# Side chain by side chain: a minibinder for a nitrogen fixation protein

The target is a nitrogen fixation protein from Cytophagales.

Target sequence: MEKQKYVCPSATNSEGASLFGIVGNDGIVKFLPHLVPLDAELIRAGNNRGNPEARFRYTNTCAENGCRQWTGEKCGVVDKVLNFESQVQEAKAQNCPIMNDCRWYAQDGKRACKVCPLVIADMI

Starting minibinder: DELLELAREVVKKSPNPKTARMVRDILLVLLEENPDLVEAFRELLQKKKSGSPMAIAQDFIRIFFENQ

Predicted structure:
């Protein structure tokens, strides 16, 4: 049985990650049209003002059992965010560079994408 | 205007049109969010004689991070 590897659209600012988006002035993530791999210099620059995951959006391999958000069988982030759906408008559609490999998309389809730009890791 | 001129400079610096467009598109996202960085990005492009498109994109990102 072949294993399919998925990526997390809200990873940490660490080795092996790529920059996936930036949090705009309106508090909503704007996706980059292409992934930018992090090197040591970018990791340091992201940490400069602390809490880089609240200001930028990163992607890396989904850690599954190694991630705090893993429920034992799936990533729990989308369910948490959808509990706030009635209080927040859906994000405008954006072209997502990782959709085909995305853990959240694999679990919940476009419903995940409608709220993905609203997810700020600091707030989960 | 100034964004278009900078976008053309990115294209001129890259031998591969496909990767030049990729870097340009990243630049435009960053400048849409922080338009005050136009001159910093222009200076970066003027100082860099050569470099991979990805290295240029990483430098734009670094400057953007430093000015958040």

Every structure and outcome here comes from computation rather than measurement.

## Helix 4 and the end of helix 2

Step 1 makes M54I in helix 4, and the variant is expected to bind about as well as the reference, meaning the best design so far (for now, the start). Binder Met54 rests against target Val36 and Pro37, while the shorter isoleucine reaches only Pro37. Touching Val36 from here seems dispensable. Ties leave the reference unchanged.

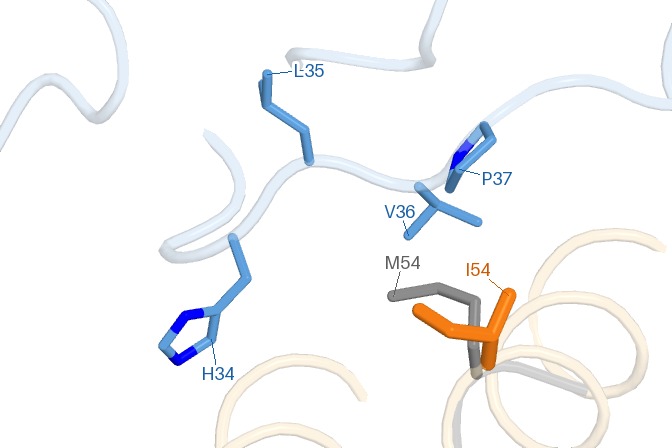
M54I, with the old side chain in gray, the new one in orange and target His34, Leu35, Val36 and Pro37 in blue. These views use one predicted model apiece and draw its polar contacts as dashes; the text goes by what most predictions agree on, which may be fewer bonds.

In step 2, Q58I/F65W in helix 4 weakens predicted binding and is dropped. Isoleucine lies against target Val36 and Leu42 but cannot replace Gln58's hydrogen bond to the target's Pro37 backbone. Binder Phe65 sits among target Leu19, Ala45, Gly46 and Phe56; the larger tryptophan trades Leu19 and Ala45 for Asn13, Leu42 and Tyr58. Either substitution could be responsible.

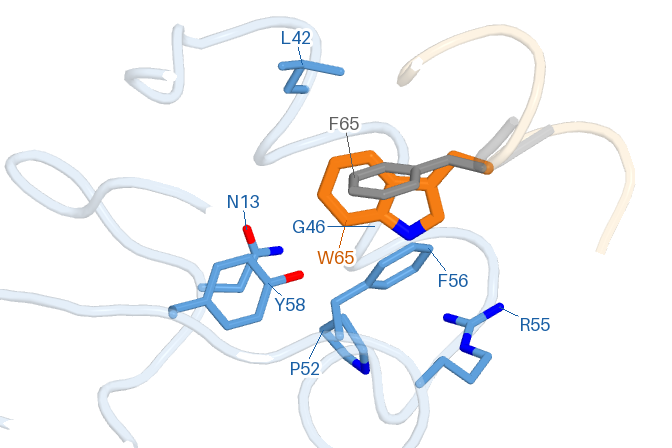
F65W beside target Asn13, Leu42, Gly46, Phe56 and Tyr58.

Step 3 pairs helices 2 and 4 in M22T/Q58F. The computed verdict is a much poorer binder. No reliable bound arrangement emerges, so we cannot tell whether shortening Met22, which leans on target His34, or replacing polar Gln58 with a bulky ring does the damage.

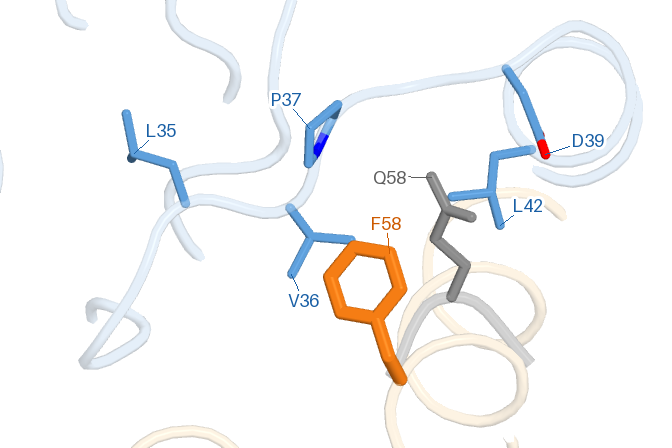
Q58F laid onto the reference pose, near target Val36, Pro37, Asp39 and Leu42.

Relative to the reference, E33Q in step 4 is predicted to bind about the same. From helix 2, Glu33 forms a salt bridge with target Lys30 and hydrogen bonds with Asn25. Neutral glutamine only grazes them, suggesting that this polar network contributes less than its appearance promises.

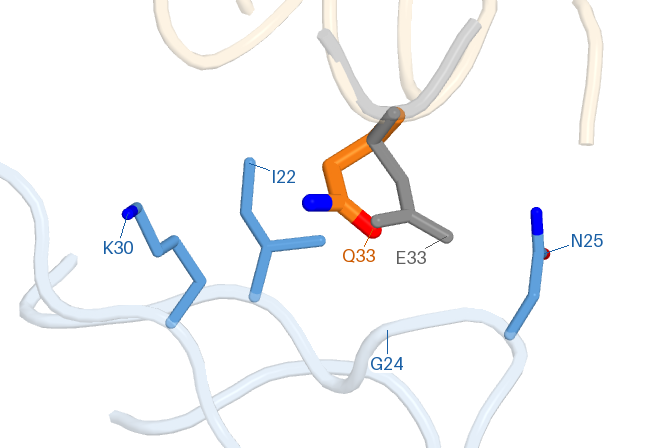
E33Q beside target Ile22, Gly24, Asn25 and Lys30.

With Q58R, the step 5 variant is expected to match the reference. Arginine, also a hydrogen bond donor, preserves the bond to the target's Pro37 backbone and the contact with Leu42. It reaches target Asp39 too, without a net gain.

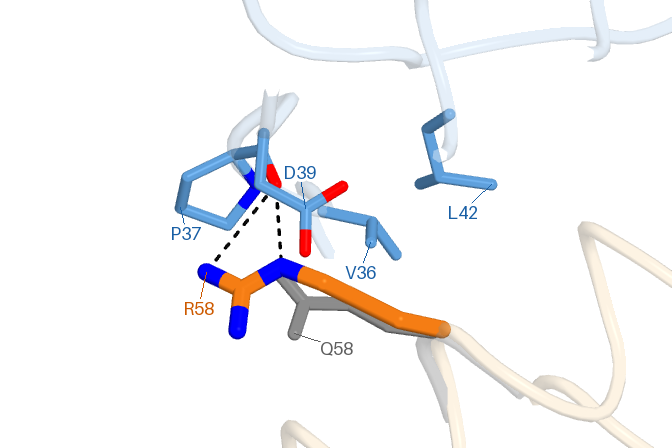
Q58R with target Val36, Pro37, Asp39 and Leu42.

In step 6, Q58L/F65Y lowers predicted binding. Leucine cannot donate the bond to target Pro37, and tyrosine adds a hydroxyl to a ring in largely nonpolar surroundings. Both are plausible costs, but the variant's placement is too uncertain to show new contacts.

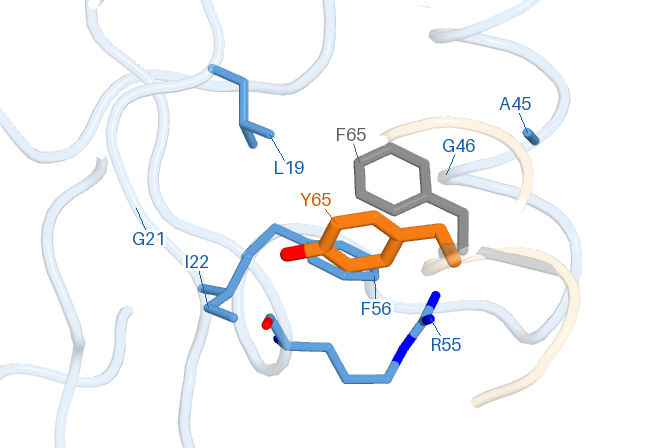
F65Y laid onto the reference pose, among target Leu19, Ala45, Gly46 and Phe56.

Step 7 tries L30D/F65L, and the prediction is a severely impaired binder. Binder Leu30, in helix 2, normally touches target Ile22, an unpromising partner for charged aspartate. The aromatic ring at binder position 65 goes at the same time, and with no dependable pose the cause stays open.

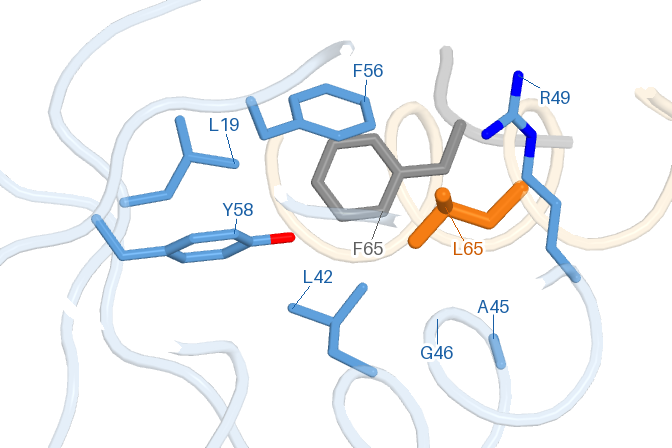
F65L near target Leu19, Ala45, Gly46 and Phe56.

## Polar edges and the binder's C-terminal end

Against the reference, still the starting design, D25E/E33Q in step 8 is predicted to bind about equally well. In helix 2, the longer Glu25 keeps Asp25's contact with target Pro33 and adds a hydrogen bond to His34. Binder Gln33 bonds to the target's Asn25 backbone but loses the Lys30 salt bridge. Since E33Q alone also ties, the extra reach at position 25 seems to add little.

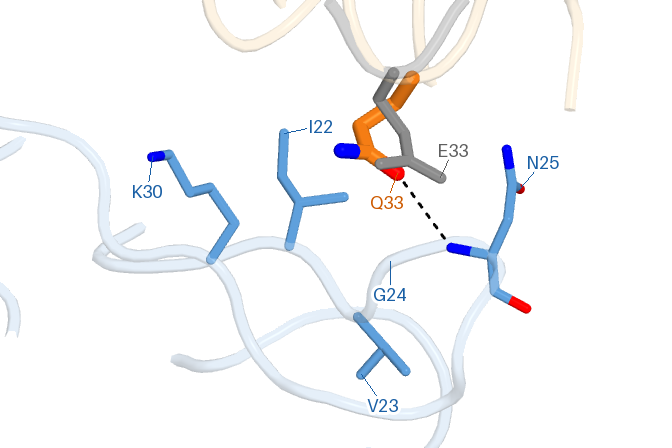
E33Q with target Ile22, Val23, Gly24, Asn25 and Lys30.

Given Q68I at the binder's last residue, step 9 is expected to finish level with the reference. Isoleucine stays against target Phe56, while Gln68's backbone hydrogen bond to target Arg49 disappears. A bond at a presumably mobile chain end may be worth little.

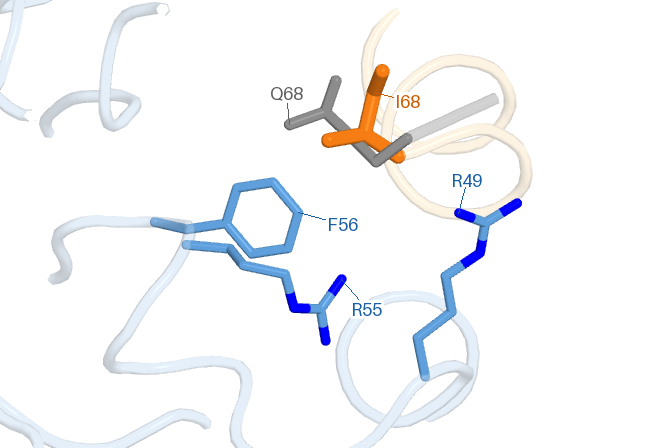
Q68I beside target Arg49, Arg55 and Phe56.

In step 10, K12R/E33Q leaves predicted binding as it is. Neither lysine nor arginine at position 12, in helix 1, holds onto the target. Binder Gln33 again merely brushes its neighbours, and Leu30 slips off target Ile22 without apparent penalty.

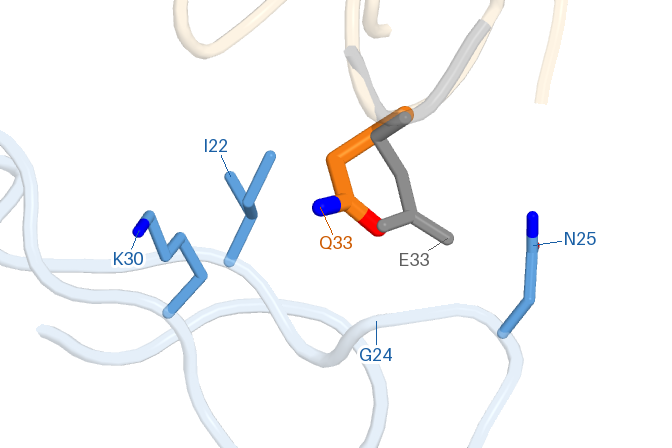
E33Q facing target Ile22, Gly24, Asn25 and Lys30.

Step 11 makes F65V alone. The modelled verdict is an equivalent binder. Valine retains target Ala45 and Phe56 but gives up Leu19 and Gly46, while binder Val29 picks up target Ile22. The ring appears unnecessary here, which casts suspicion on L30D in step 7 without proving it responsible.

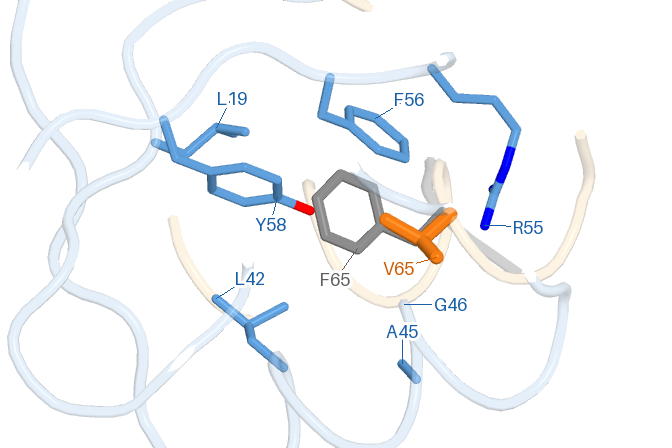
F65V among target Leu19, Ala45, Gly46 and Phe56.

Compared with the reference, Q58E/F65D in step 12 is predicted to bind less well. The binder shifts: Glu58 leaves target Pro37 for salt bridges with Arg49 and Arg55, and Asp65 ends up by target Gly24 and Asn25. The likely reading is that these carboxylates suit the original site poorly, and the new partners do not compensate.

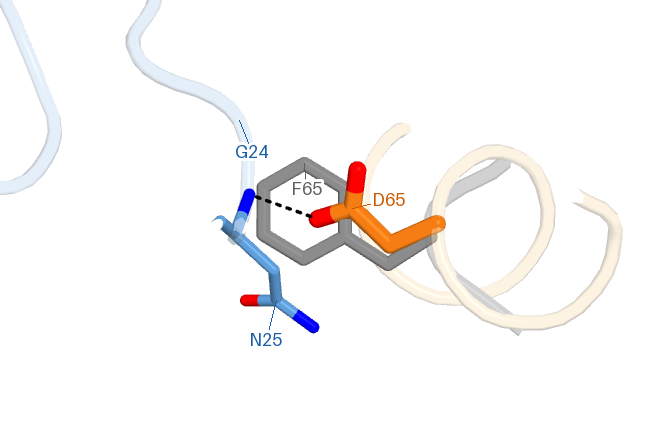
F65D near target Gly24 and Asn25, with the old binder laid onto the new pose.

## Along the target from Lys30 to Glu41

With V29F/A57R, the step 13 variant is expected to surpass the reference. In helix 2, Val29 touches only target Leu32, whereas phenylalanine spreads over Ile22, Lys30, Phe31, Leu32 and Pro33. In helix 4, Arg57 reaches target Val36, where alanine had no lasting contact. Binder Gln58 gains a hydrogen bond to target Asp39, though binder Leu30 and Glu33 lose contacts. Covering more nonpolar surface is a plausible explanation, but neither substitution is tested alone. Both carry forward in the new reference.

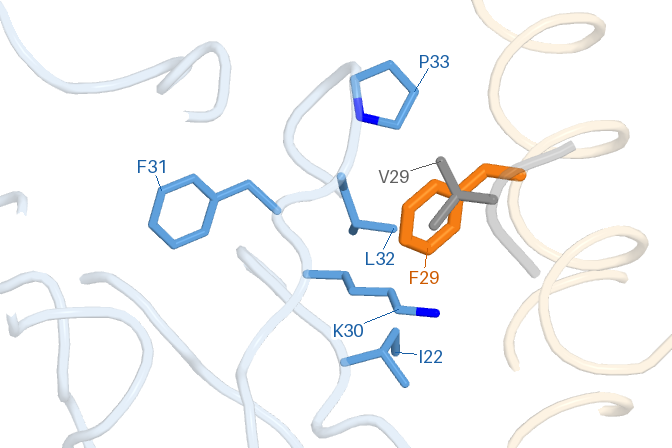
V29F against target Ile22, Lys30, Phe31, Leu32 and Pro33.

In step 14, R62E/F64Y in helix 4 sharply weakens predicted binding. In the reference, Arg62 forms a salt bridge with target Glu41, and Phe64 rests on target Ile22. Glutamate could turn attraction into repulsion, and tyrosine's hydroxyl may fit badly, but the variant has no trustworthy pose in which to check. The pair is discarded.

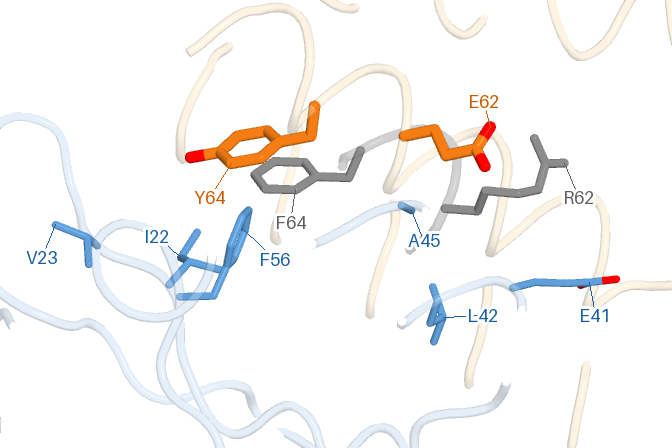
R62E/F64Y with target Ile22, Glu41, Leu42 and Phe56.

## A binder loop and the middle of helix 4

Step 15 makes K48A in a binder loop. The computed verdict is an improved binder. Neither lysine nor alanine makes a steady contact with the target, so the contacts do not explain the gain. K48A joins V29F/A57R in the reference.

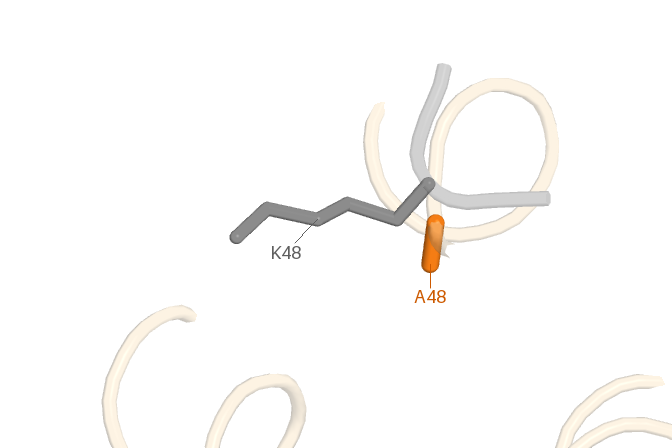
K48A, with no target residue close enough to draw.

Relative to this reference, Q58R/I61A in step 16 is predicted to bind far worse. Binder Ile61 nestles among target Leu19, Val36 and Leu42, and alanine removes most of that nonpolar bulk. The variant cannot be placed with confidence. Q58R is tolerated in step 5, although on a different background.

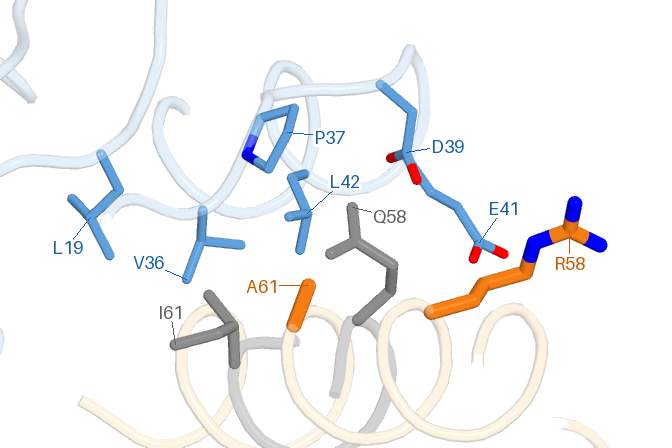
Q58R/I61A laid onto the reference pose, near target Leu19, Val36, Pro37, Asp39 and Leu42.

Given I61A alone, step 17 is expected to fall far short of the reference. Alanine keeps target Leu42 but loses Leu19 and Val36. Its binder neighbours rearrange, with Arg57 leaving target Val36 for the Leu35 backbone and Gln58 losing its bond to Asp39. Trimming Ile61 is thus enough for a large loss, probably because it leaves a hydrophobic patch underfilled.

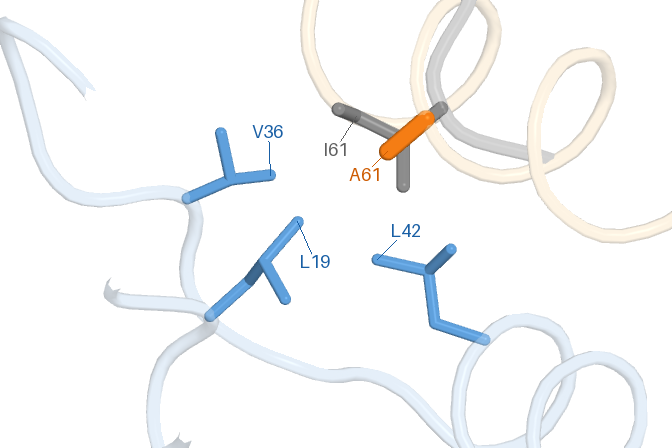
I61A among target Leu19, Val36 and Leu42.

## Early helix 2 and helix 1

In step 18, R21Q in helix 2 greatly reduces predicted binding. Binder Arg21 only skims target His34, while glutamine lies against it and forms a hydrogen bond. These closer contacts do not account for the loss. The missing positive charge might matter, but that is a guess.

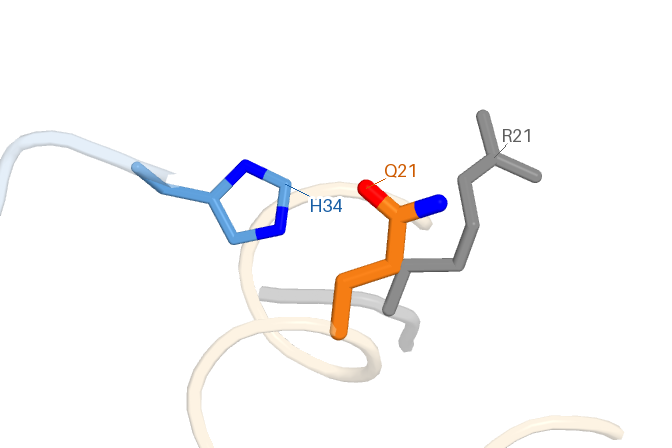
R21Q beside target His34, with the old binder laid onto the new pose.

Step 19 makes E9R in helix 1, and the prediction is an impaired binder. Neither side chain engages the target consistently, so any effect of this charge reversal is presumably indirect. Glu9 stays.

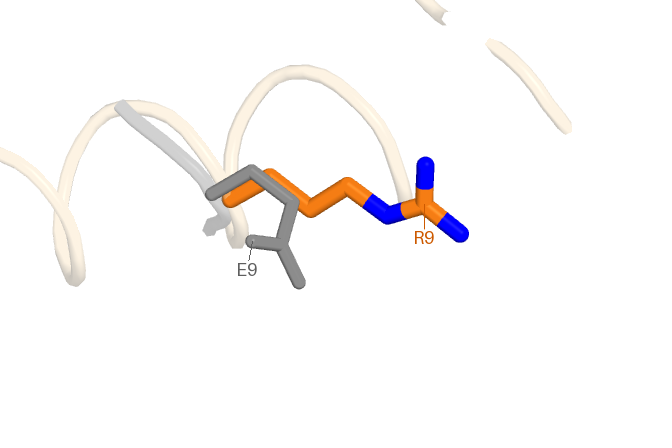
E9R, with no target residue near enough to show.

## What this target wants from a binder

The best design overall carries V29F/K48A/A57R and is predicted to bind far better than the start, with a confidently modelled interface.

Final sequence: DELLELAREVVKKSPNPKTARMVRDILLFLLEENPDLVEAFRELLQKAKSGSPMAIRQDFIRIFFENQ

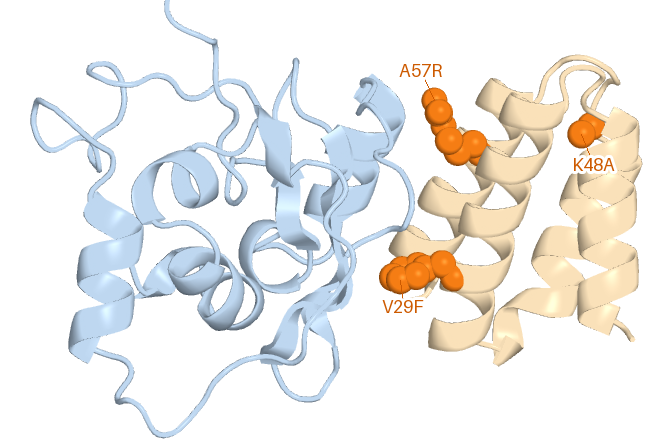
The final complex, with the target in pale blue, the binder in pale orange and the V29F/K48A/A57R side chains as orange spheres.

The predictions favor a binder that covers the target's nonpolar surface with helices 2 and 4. The clearest need is a substantial hydrophobic side chain at binder position 61, against target Leu19, Val36 and Leu42. An aromatic ring at 29, over target Ile22 and Lys30 through Pro33, is favored together with a long arginine at 57 reaching target Val36. Position 65, beside target Ala45 and Phe56, accepts phenylalanine or valine.

Around these, the predictions support keeping a hydrogen bond donor at binder position 58 for the target's Pro37 backbone, Arg62 opposite target Glu41, Phe64 on target Ile22 and Met22 on target His34, though the losses behind this advice all come from paired substitutions. Binder positions 25, 33, 54 and 68 tolerate the replacements tried. Ala48, Arg21 and Glu9 in the binder are preferred for reasons the contacts do not reveal.

Above all, the predictions argue against I61A and R21Q. They also disfavor the combinations that put acidic residues at binder positions 30, 58, 62 or 65, or nonpolar ones at 58. A new hydrogen bond or salt bridge is no guarantee of better predicted binding, so preserve the hydrophobic fit first.